A lone phenylalanine sits on a helix among aliphatic and charged neighbours, the only aromatic residue in this binding site. It belongs to our target, an RNA polymerase sigma factor 70 region 4 type 2 domain-containing protein from Arcobacter sp. FWKO B.

Target sequence: MAVLDITGAVASNIKILQGELKNEKELIEVLKKRLTKKEFKVFVAMEEGIDESKIADMVKMDEDGVAETYQTVIKKLNQEKLKQELTL

The starting binder is a nanobody: QVQLVETGGGLVQAGGSLRLSCAASGSTFDLLLTGWFRQAPGKEREFVATINFVIDIAYYADSVKGRFTISRDNGKNMVYLQMHSLKPEDTAIYYCAANDGSLRFGPESIDYWGQGTQVTVSS

Predicted complex (target, then binder):
């Protein structure tokens, strides 16, 4: 059973991906290194489809803060430096 | 390394309740998922429940939804499986399982297994 297909979640949020993503364990290590704890939590929760109001409560933000945090993650995933770290 | 030790198994009559505990020790800081599998004689090990430590959300197999509740105690590195309305079909060895390198929770993706605890539900 997959709680979250994190590899698929990352791939679907990158506009132009050249090459293959790292294996799941290495991918998670890069994400935890480059994202803050709150950013990682928001990304995982949003990609699992958790309601934004519940996520806001989980991370002690308002919903606008959650949405902004998620967009920051998407922006980071599309930076060339991070894409290079996420791929083989 | 993470070591998992299950306790709380036993014999109970159908309709009864039982609480399983899983104590985790070692490098537990990076755990992502902890949960339970079970294996009845002659069957494959099957998923029962897991809790995602990143977001503290629980997930259940359809066969146990509404009857079983998984929870954790962060301060004690404990995960619990509260079982209600037990049926003879719930008879199995219950295994605690955990991941630190995956957000998948299938038998082939588990990083750490406990030794298991027997649950027997009599009619």
């Amino acid at each position: 059973m997959a709680v979250l297909d994190i590899t698929g979640a990352v791939a679907s949020n990158i506009k132009i991906l050249q090459g293959e993503l790292k294996n799941e364990k290495e991918l998670i290590e890069v994400l935890k290194k480059r994202l803050t704890k709150k950013e990682f939590k928001v990304f995982v929760a949003m990609e699992e489809g958790i309601d934004e109001s519940k996520i806001a409560d989980m991370v002690k933000m308002d919903e606008d803060g959650v949405a902004e945090t998620y967009q920051t993650v998407i922006k980071k995933l599309n930076q060339e430096k991070l894409k290079q770290e996420l791929t083989l | 390394q993470v070591q998992l030790v299950e306790t709380g198994g036993g014999l109970v009559q159908a309709g009864g309740s039982l609480r399983l505990s899983c104590a985790a020790s070692g490098s537990t800081f990076d755990l992502l998922l902890t949960g339970w599998f079970r294996q009845a004689p002659g069957k494959e090990r099957e998923f029962v429940a897991t809790i995602n430590f990143v977001i503290d959300i629980a997930y259940y197999a359809d066969s146990v939804k509404g009857r079983f509740t998984i929870s954790r105690d962060n301060g004690k590195n404990m995960v619990y499986l509260q079982m209600h309305s037990l049926k003879p079909e719930d008879t199995a060895i219950y295994y605690c399982a955990a991941n630190d390198g995956s957000l998948r929770f299938g038998p082939e993706s588990i990083d750490y297994w406990g030794q298991g605890t027997q649950v027997t539900v009599s009619s």

All structures and binding changes here are computed, with nothing measured in the lab. Numbering is sequential along each chain, without an antibody scheme. Each design is built on the best so far, called the reference.

How does changing D to P at position 30 and L to Y at position 103 affect binding? It erodes predicted binding. In CDR1, proline gives up a salt bridge to target K32. In CDR3, tyrosine reaches target I28 and V44 but loses a backbone hydrogen bond to L4. The added packing may not repay the lost bonds.

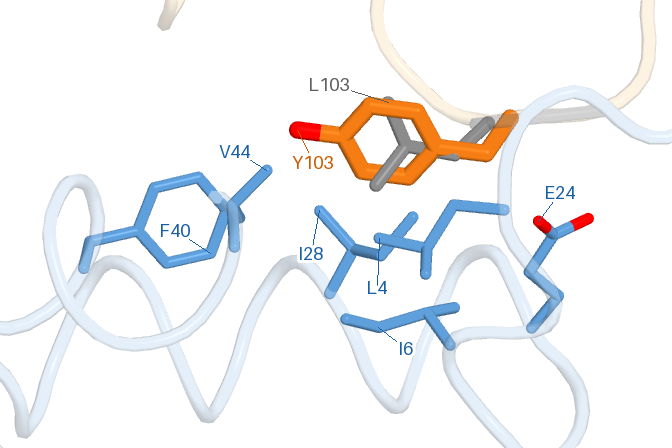
L to Y at position 103 near target I28 and V44, with the old side chain gray, the new one orange and target residues blue. Dashes in these pictures mark polar contacts in a single prediction; a bond that most other predictions lack is treated as absent in the text.

Would ordering I to Y at position 57 and R to T at position 104 give me a better binder? Yes, it is predicted to, and this becomes the reference. The CDR2 tyrosine keeps contact with target I50 and adds E48. Position 104 trades a salt bridge with target D5 for a hydrogen bond to E24. Either replacement could be responsible.

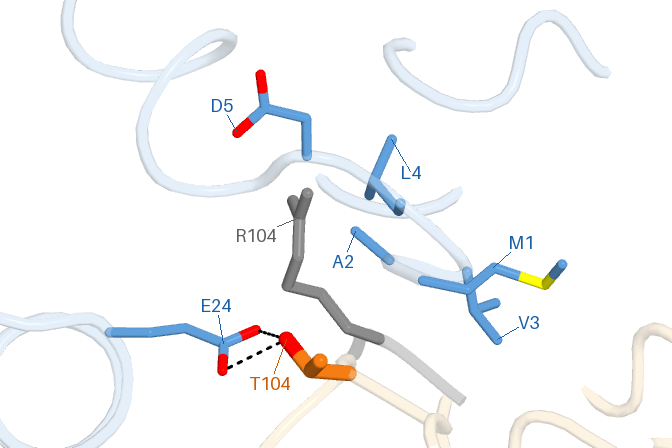
R to T at position 104, with target A2, D5 and E24.

Would Y to L at position 59 with D to G at position 111 bind better or worse than the reference? Far worse, by prediction. Leucine still touches target V3 but cannot supply tyrosine's hydrogen bond to E48, while glycine drops a salt bridge to target K25.

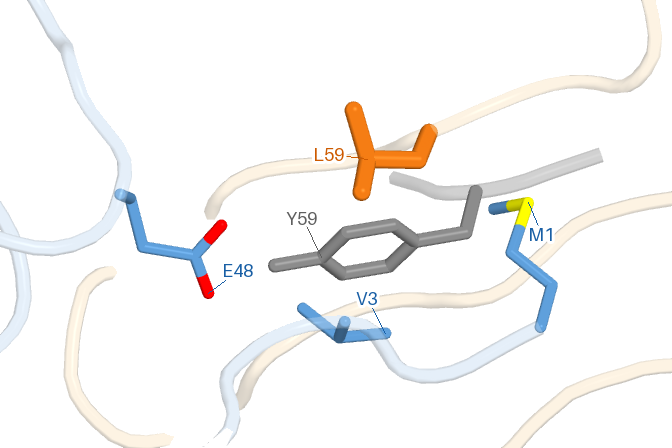
Y to L at position 59, with target M1, V3 and E48.

What happens with Y to A at position 59 and D to K at position 111? Modelled binding falls sharply. Alanine touches target M1 instead of V3 and E48. Lysine reverses the charge that paired with target K25, so the same polar links disappear again.

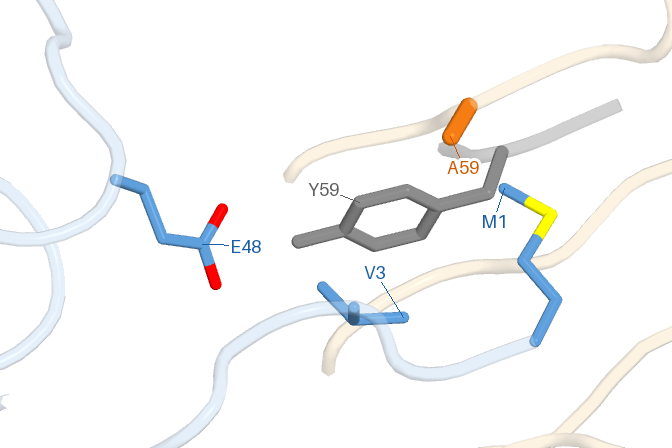
Y to A at position 59, with target M1, V3 and E48.

Would L to R at position 103 and D to Y at position 111 give me a better binder? No, a much worse one is predicted, with no reliable placement on the target. Leucine lies against target L4 and I28, a greasy setting that probably suits a charge poorly, and tyrosine cannot replace the salt bridge to K25.

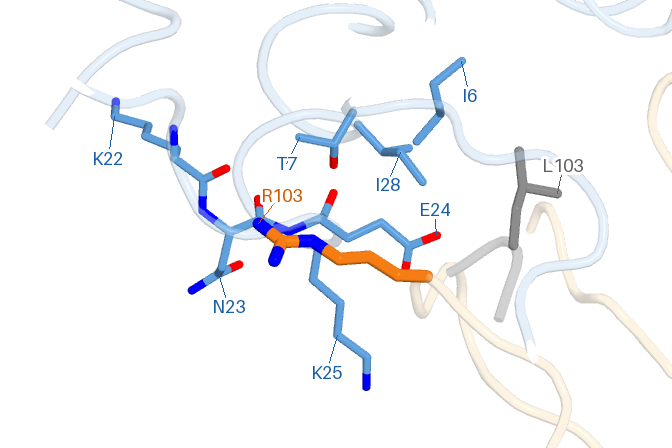
L to R at position 103, laid onto the earlier design's pose, near target I6, E24 and I28.

Is Y to V at position 59 with L to N at position 103 better or worse? Binding is expected to be far worse. The modelled complex is too uncertain to read, but valine cannot donate a side-chain hydrogen bond to target E48, and polar asparagine seems a poor partner for target L4 and I28.

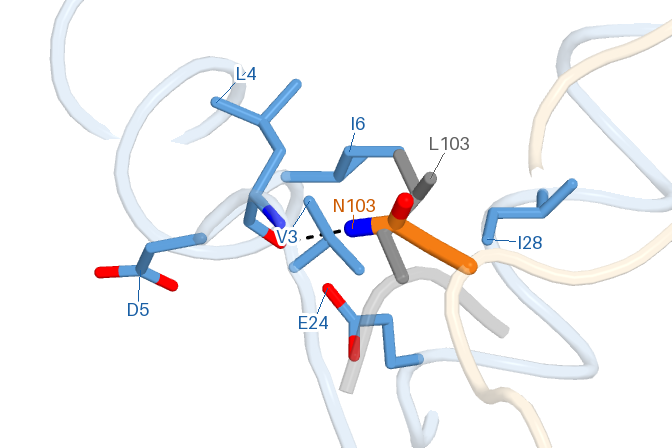
L to N at position 103, near target L4, I6 and I28.

What do D to G at position 30 and L to F at position 103 do? They boost predicted binding, and both join the reference. Phenylalanine keeps target L4 and I28, extends to I6, F40 and V44, and adds a backbone hydrogen bond to L4. Glycine gives up the salt bridge to target K32. A better-filled hydrophobic pocket is the likely explanation, though neither replacement is tested alone.

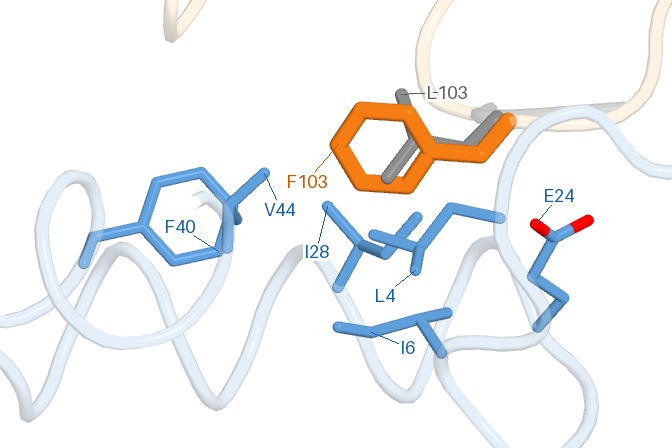
L to F at position 103, among target L4, I6, I28, F40 and V44.

Would I gain by ordering I to Y at position 55 and T to S at position 104? No, computed binding is much weaker. Tyrosine adds a hydrogen bond to target E48, but binder Y57 and Y59 stop resting against that glutamate, perhaps through crowding. Serine loses threonine's bond to target E24.

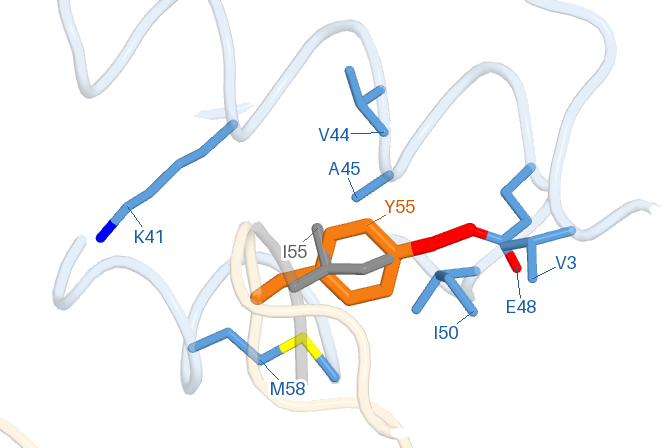
I to Y at position 55, with target V44, A45, E48, I50 and M58.

How does F to V at position 103 with T to K at position 104 compare with the reference? It is predicted to bind far worse, and no dependable pose emerges. Valine is probably too short to span the pocket, while lysine replaces a residue that hydrogen-bonds to target E24.

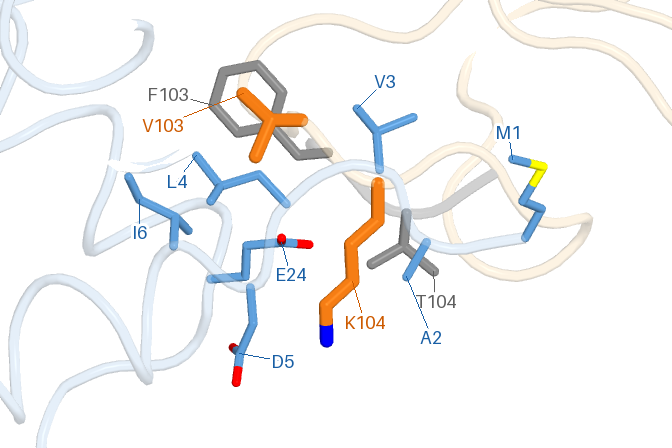
F to V at position 103 and T to K at position 104, near target L4, D5 and E24.

How does binding respond to F to D at position 29 and F to V at position 105? It drops steeply in the prediction. Position 29 has no lasting target contact either way, and valine keeps the backbone bond to target M1 while touching M1 and V3. Binder F103 slips off target F40, but the contacts do not readily explain so large a loss.

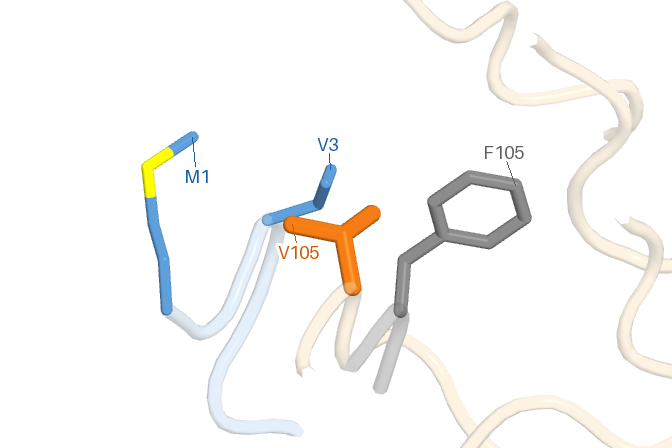
F to V at position 105, with target M1 and V3.

Would F to W at position 29 and F to I at position 103 improve my binder? No, predicted binding is far poorer and the pose uncertain. Isoleucine is hydrophobic, but it branches near the backbone and may lack the ring's reach toward target F40. Tryptophan's share is unclear.

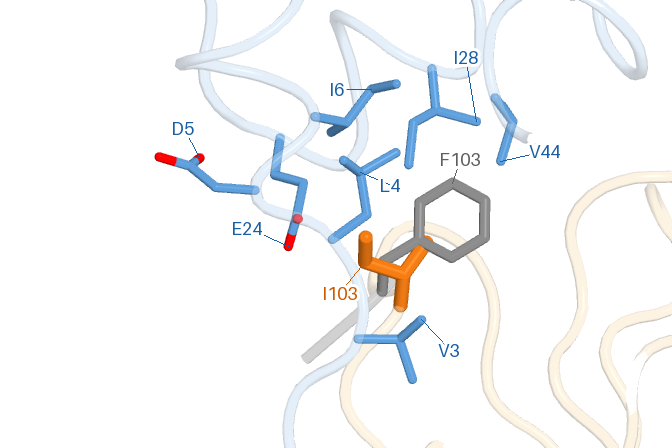
F to I at position 103, near target L4, I6, I28 and V44.

Would G to R at position 101 with F to L at position 103 fare better or worse? Far worse, in modelled binding. Arginine only grazes target E24 and K25, forming no salt bridge. Leucine loses target F40 and V44 and the backbone bond to V3, consistent with an underfilled pocket.

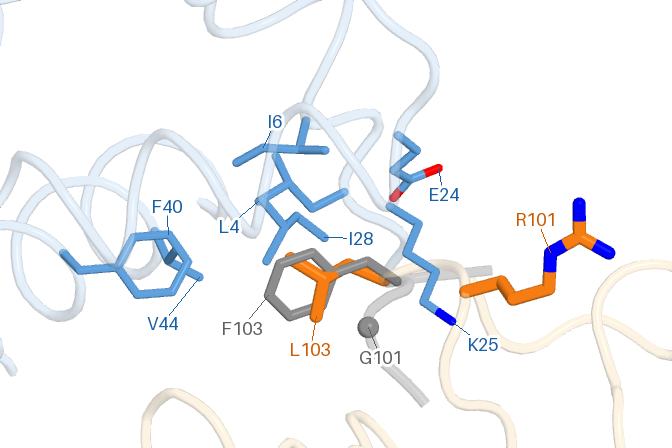
G to R at position 101 and F to L at position 103, with target E24, K25, F40 and V44.

What is the effect of G to S at position 101 and S to N at position 102? Expected binding weakens greatly. The new serine meets target K25, but asparagine touches target E24 without the old hydrogen bond. This stretch of CDR3 may have little room for larger side chains.

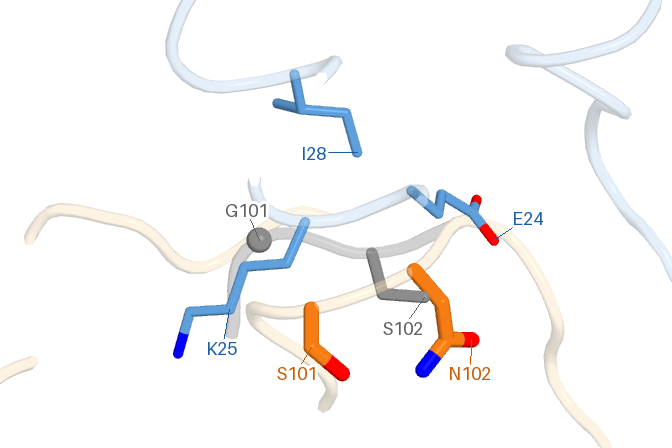
G to S at position 101 and S to N at position 102, with target E24, K25 and I28.

Would ordering L to F at position 32 and F to W at position 103 pay off? No, it gives a far worse predicted binder that cannot be placed with confidence. Both outgoing residues lean on target I28, so enlarging them together may overcrowd that surface.

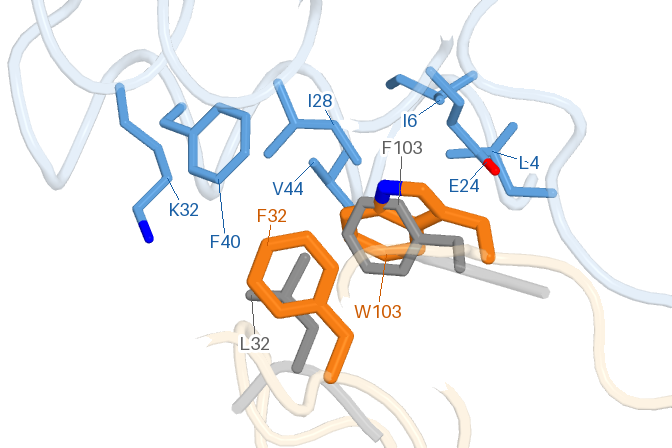
L to F at position 32 and F to W at position 103, near target I28, K32 and F40.

Does Y to H at position 59 with D to T at position 100 bind better or worse? Better, by prediction, making it the new reference. Histidine keeps the hydrogen bond to target E48 and the contact with V3, and adds M1. Binder N52 also bonds to E48, while threonine lets go of target K25. A hydrogen-bonding ring seems to suit position 59, although the gain could come from either replacement.

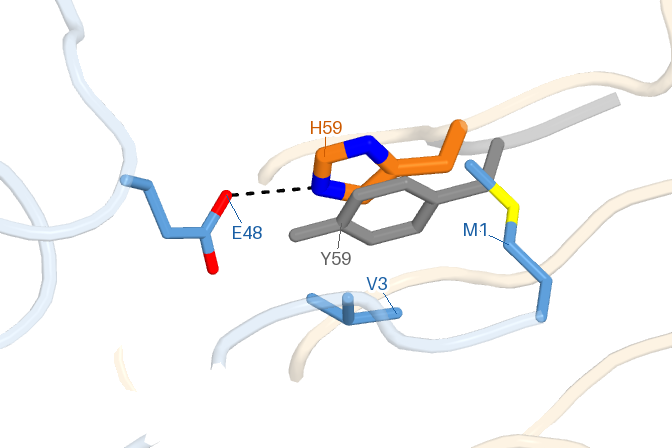
Y to H at position 59, with target M1, V3 and E48.

How do F to L at position 103 and F to H at position 105 change binding? They are predicted to erode it severely. Leucine's packing shrinks to target L4, and histidine rests against V3. The backbone bonds to target M1, V3 and L4 vanish, suggesting that CDR3 loses its alignment with the target's N-terminus.

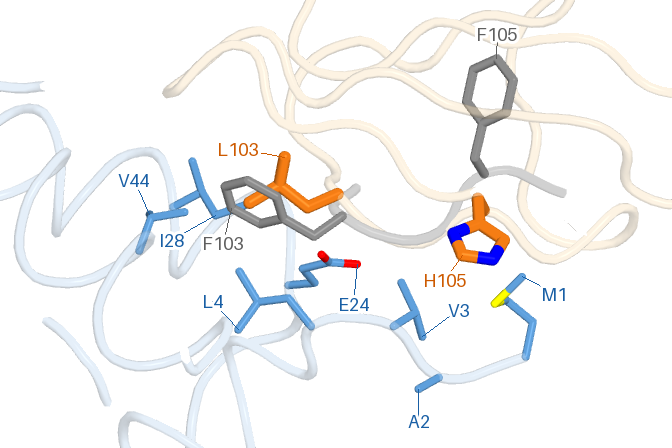
F to L at position 103 and F to H at position 105, near target M1, V3 and L4.

Would Y to K at position 57 and F to S at position 105 give me a better binder? No, computed binding is much worse, with no trustworthy pose. The tyrosine lies against target I50, K54 and M58, where lysine might be repelled by K54. Serine also strips a large ring from CDR3.

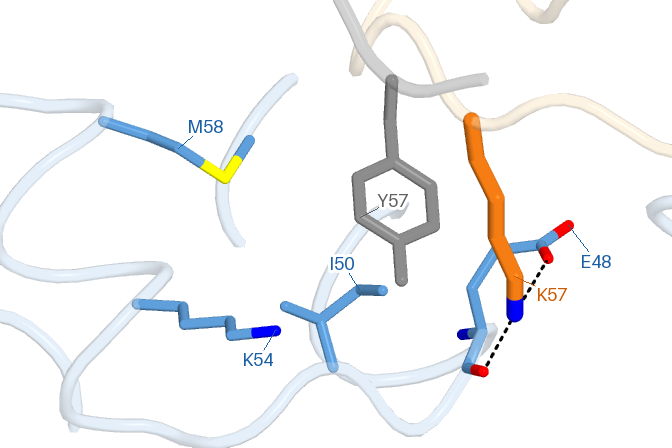
Y to K at position 57, with target E48, I50, K54 and M58.

The best design overall carries G30, Y57, H59, T100, F103 and T104. Its interface is modelled with confidence, and it is predicted to bind far better than the start.

Final sequence: QVQLVETGGGLVQAGGSLRLSCAASGSTFGLLLTGWFRQAPGKEREFVATINFVIDYAHYADSVKGRFTISRDNGKNMVYLQMHSLKPEDTAIYYCAANTGSFTFGPESIDYWGQGTQVTVSS

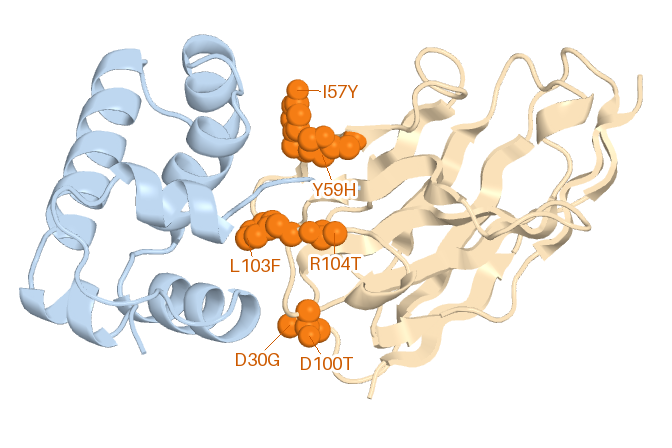
The final complex, with the target pale blue, the binder pale orange and side chains that differ from the start as orange spheres.

For this target, the predictions favor phenylalanine at binder position 103, filling the pocket of target L4, I6, I28, F40 and V44. Designs with aliphatic, polar, charged or larger aromatic residues there all do worse, though always alongside another replacement. Around it, the favored CDR3 has a small G101, an S102 that hydrogen-bonds to target E24, and backbone bonds from F103 and F105 to the target's N-terminus.

In CDR2, the predictions favor aliphatic V54 and I55 against the target helix bearing V44, a tyrosine at 57 over target I50, and a hydrogen-bonding ring at 59 facing target E48. Salt bridges to target K32 and D5 appear dispensable. The changes to avoid, judging from paired replacements, are putting aliphatic residues at 59, enlarging 55, 101 or 102, and giving up binder F29, F105 or D111.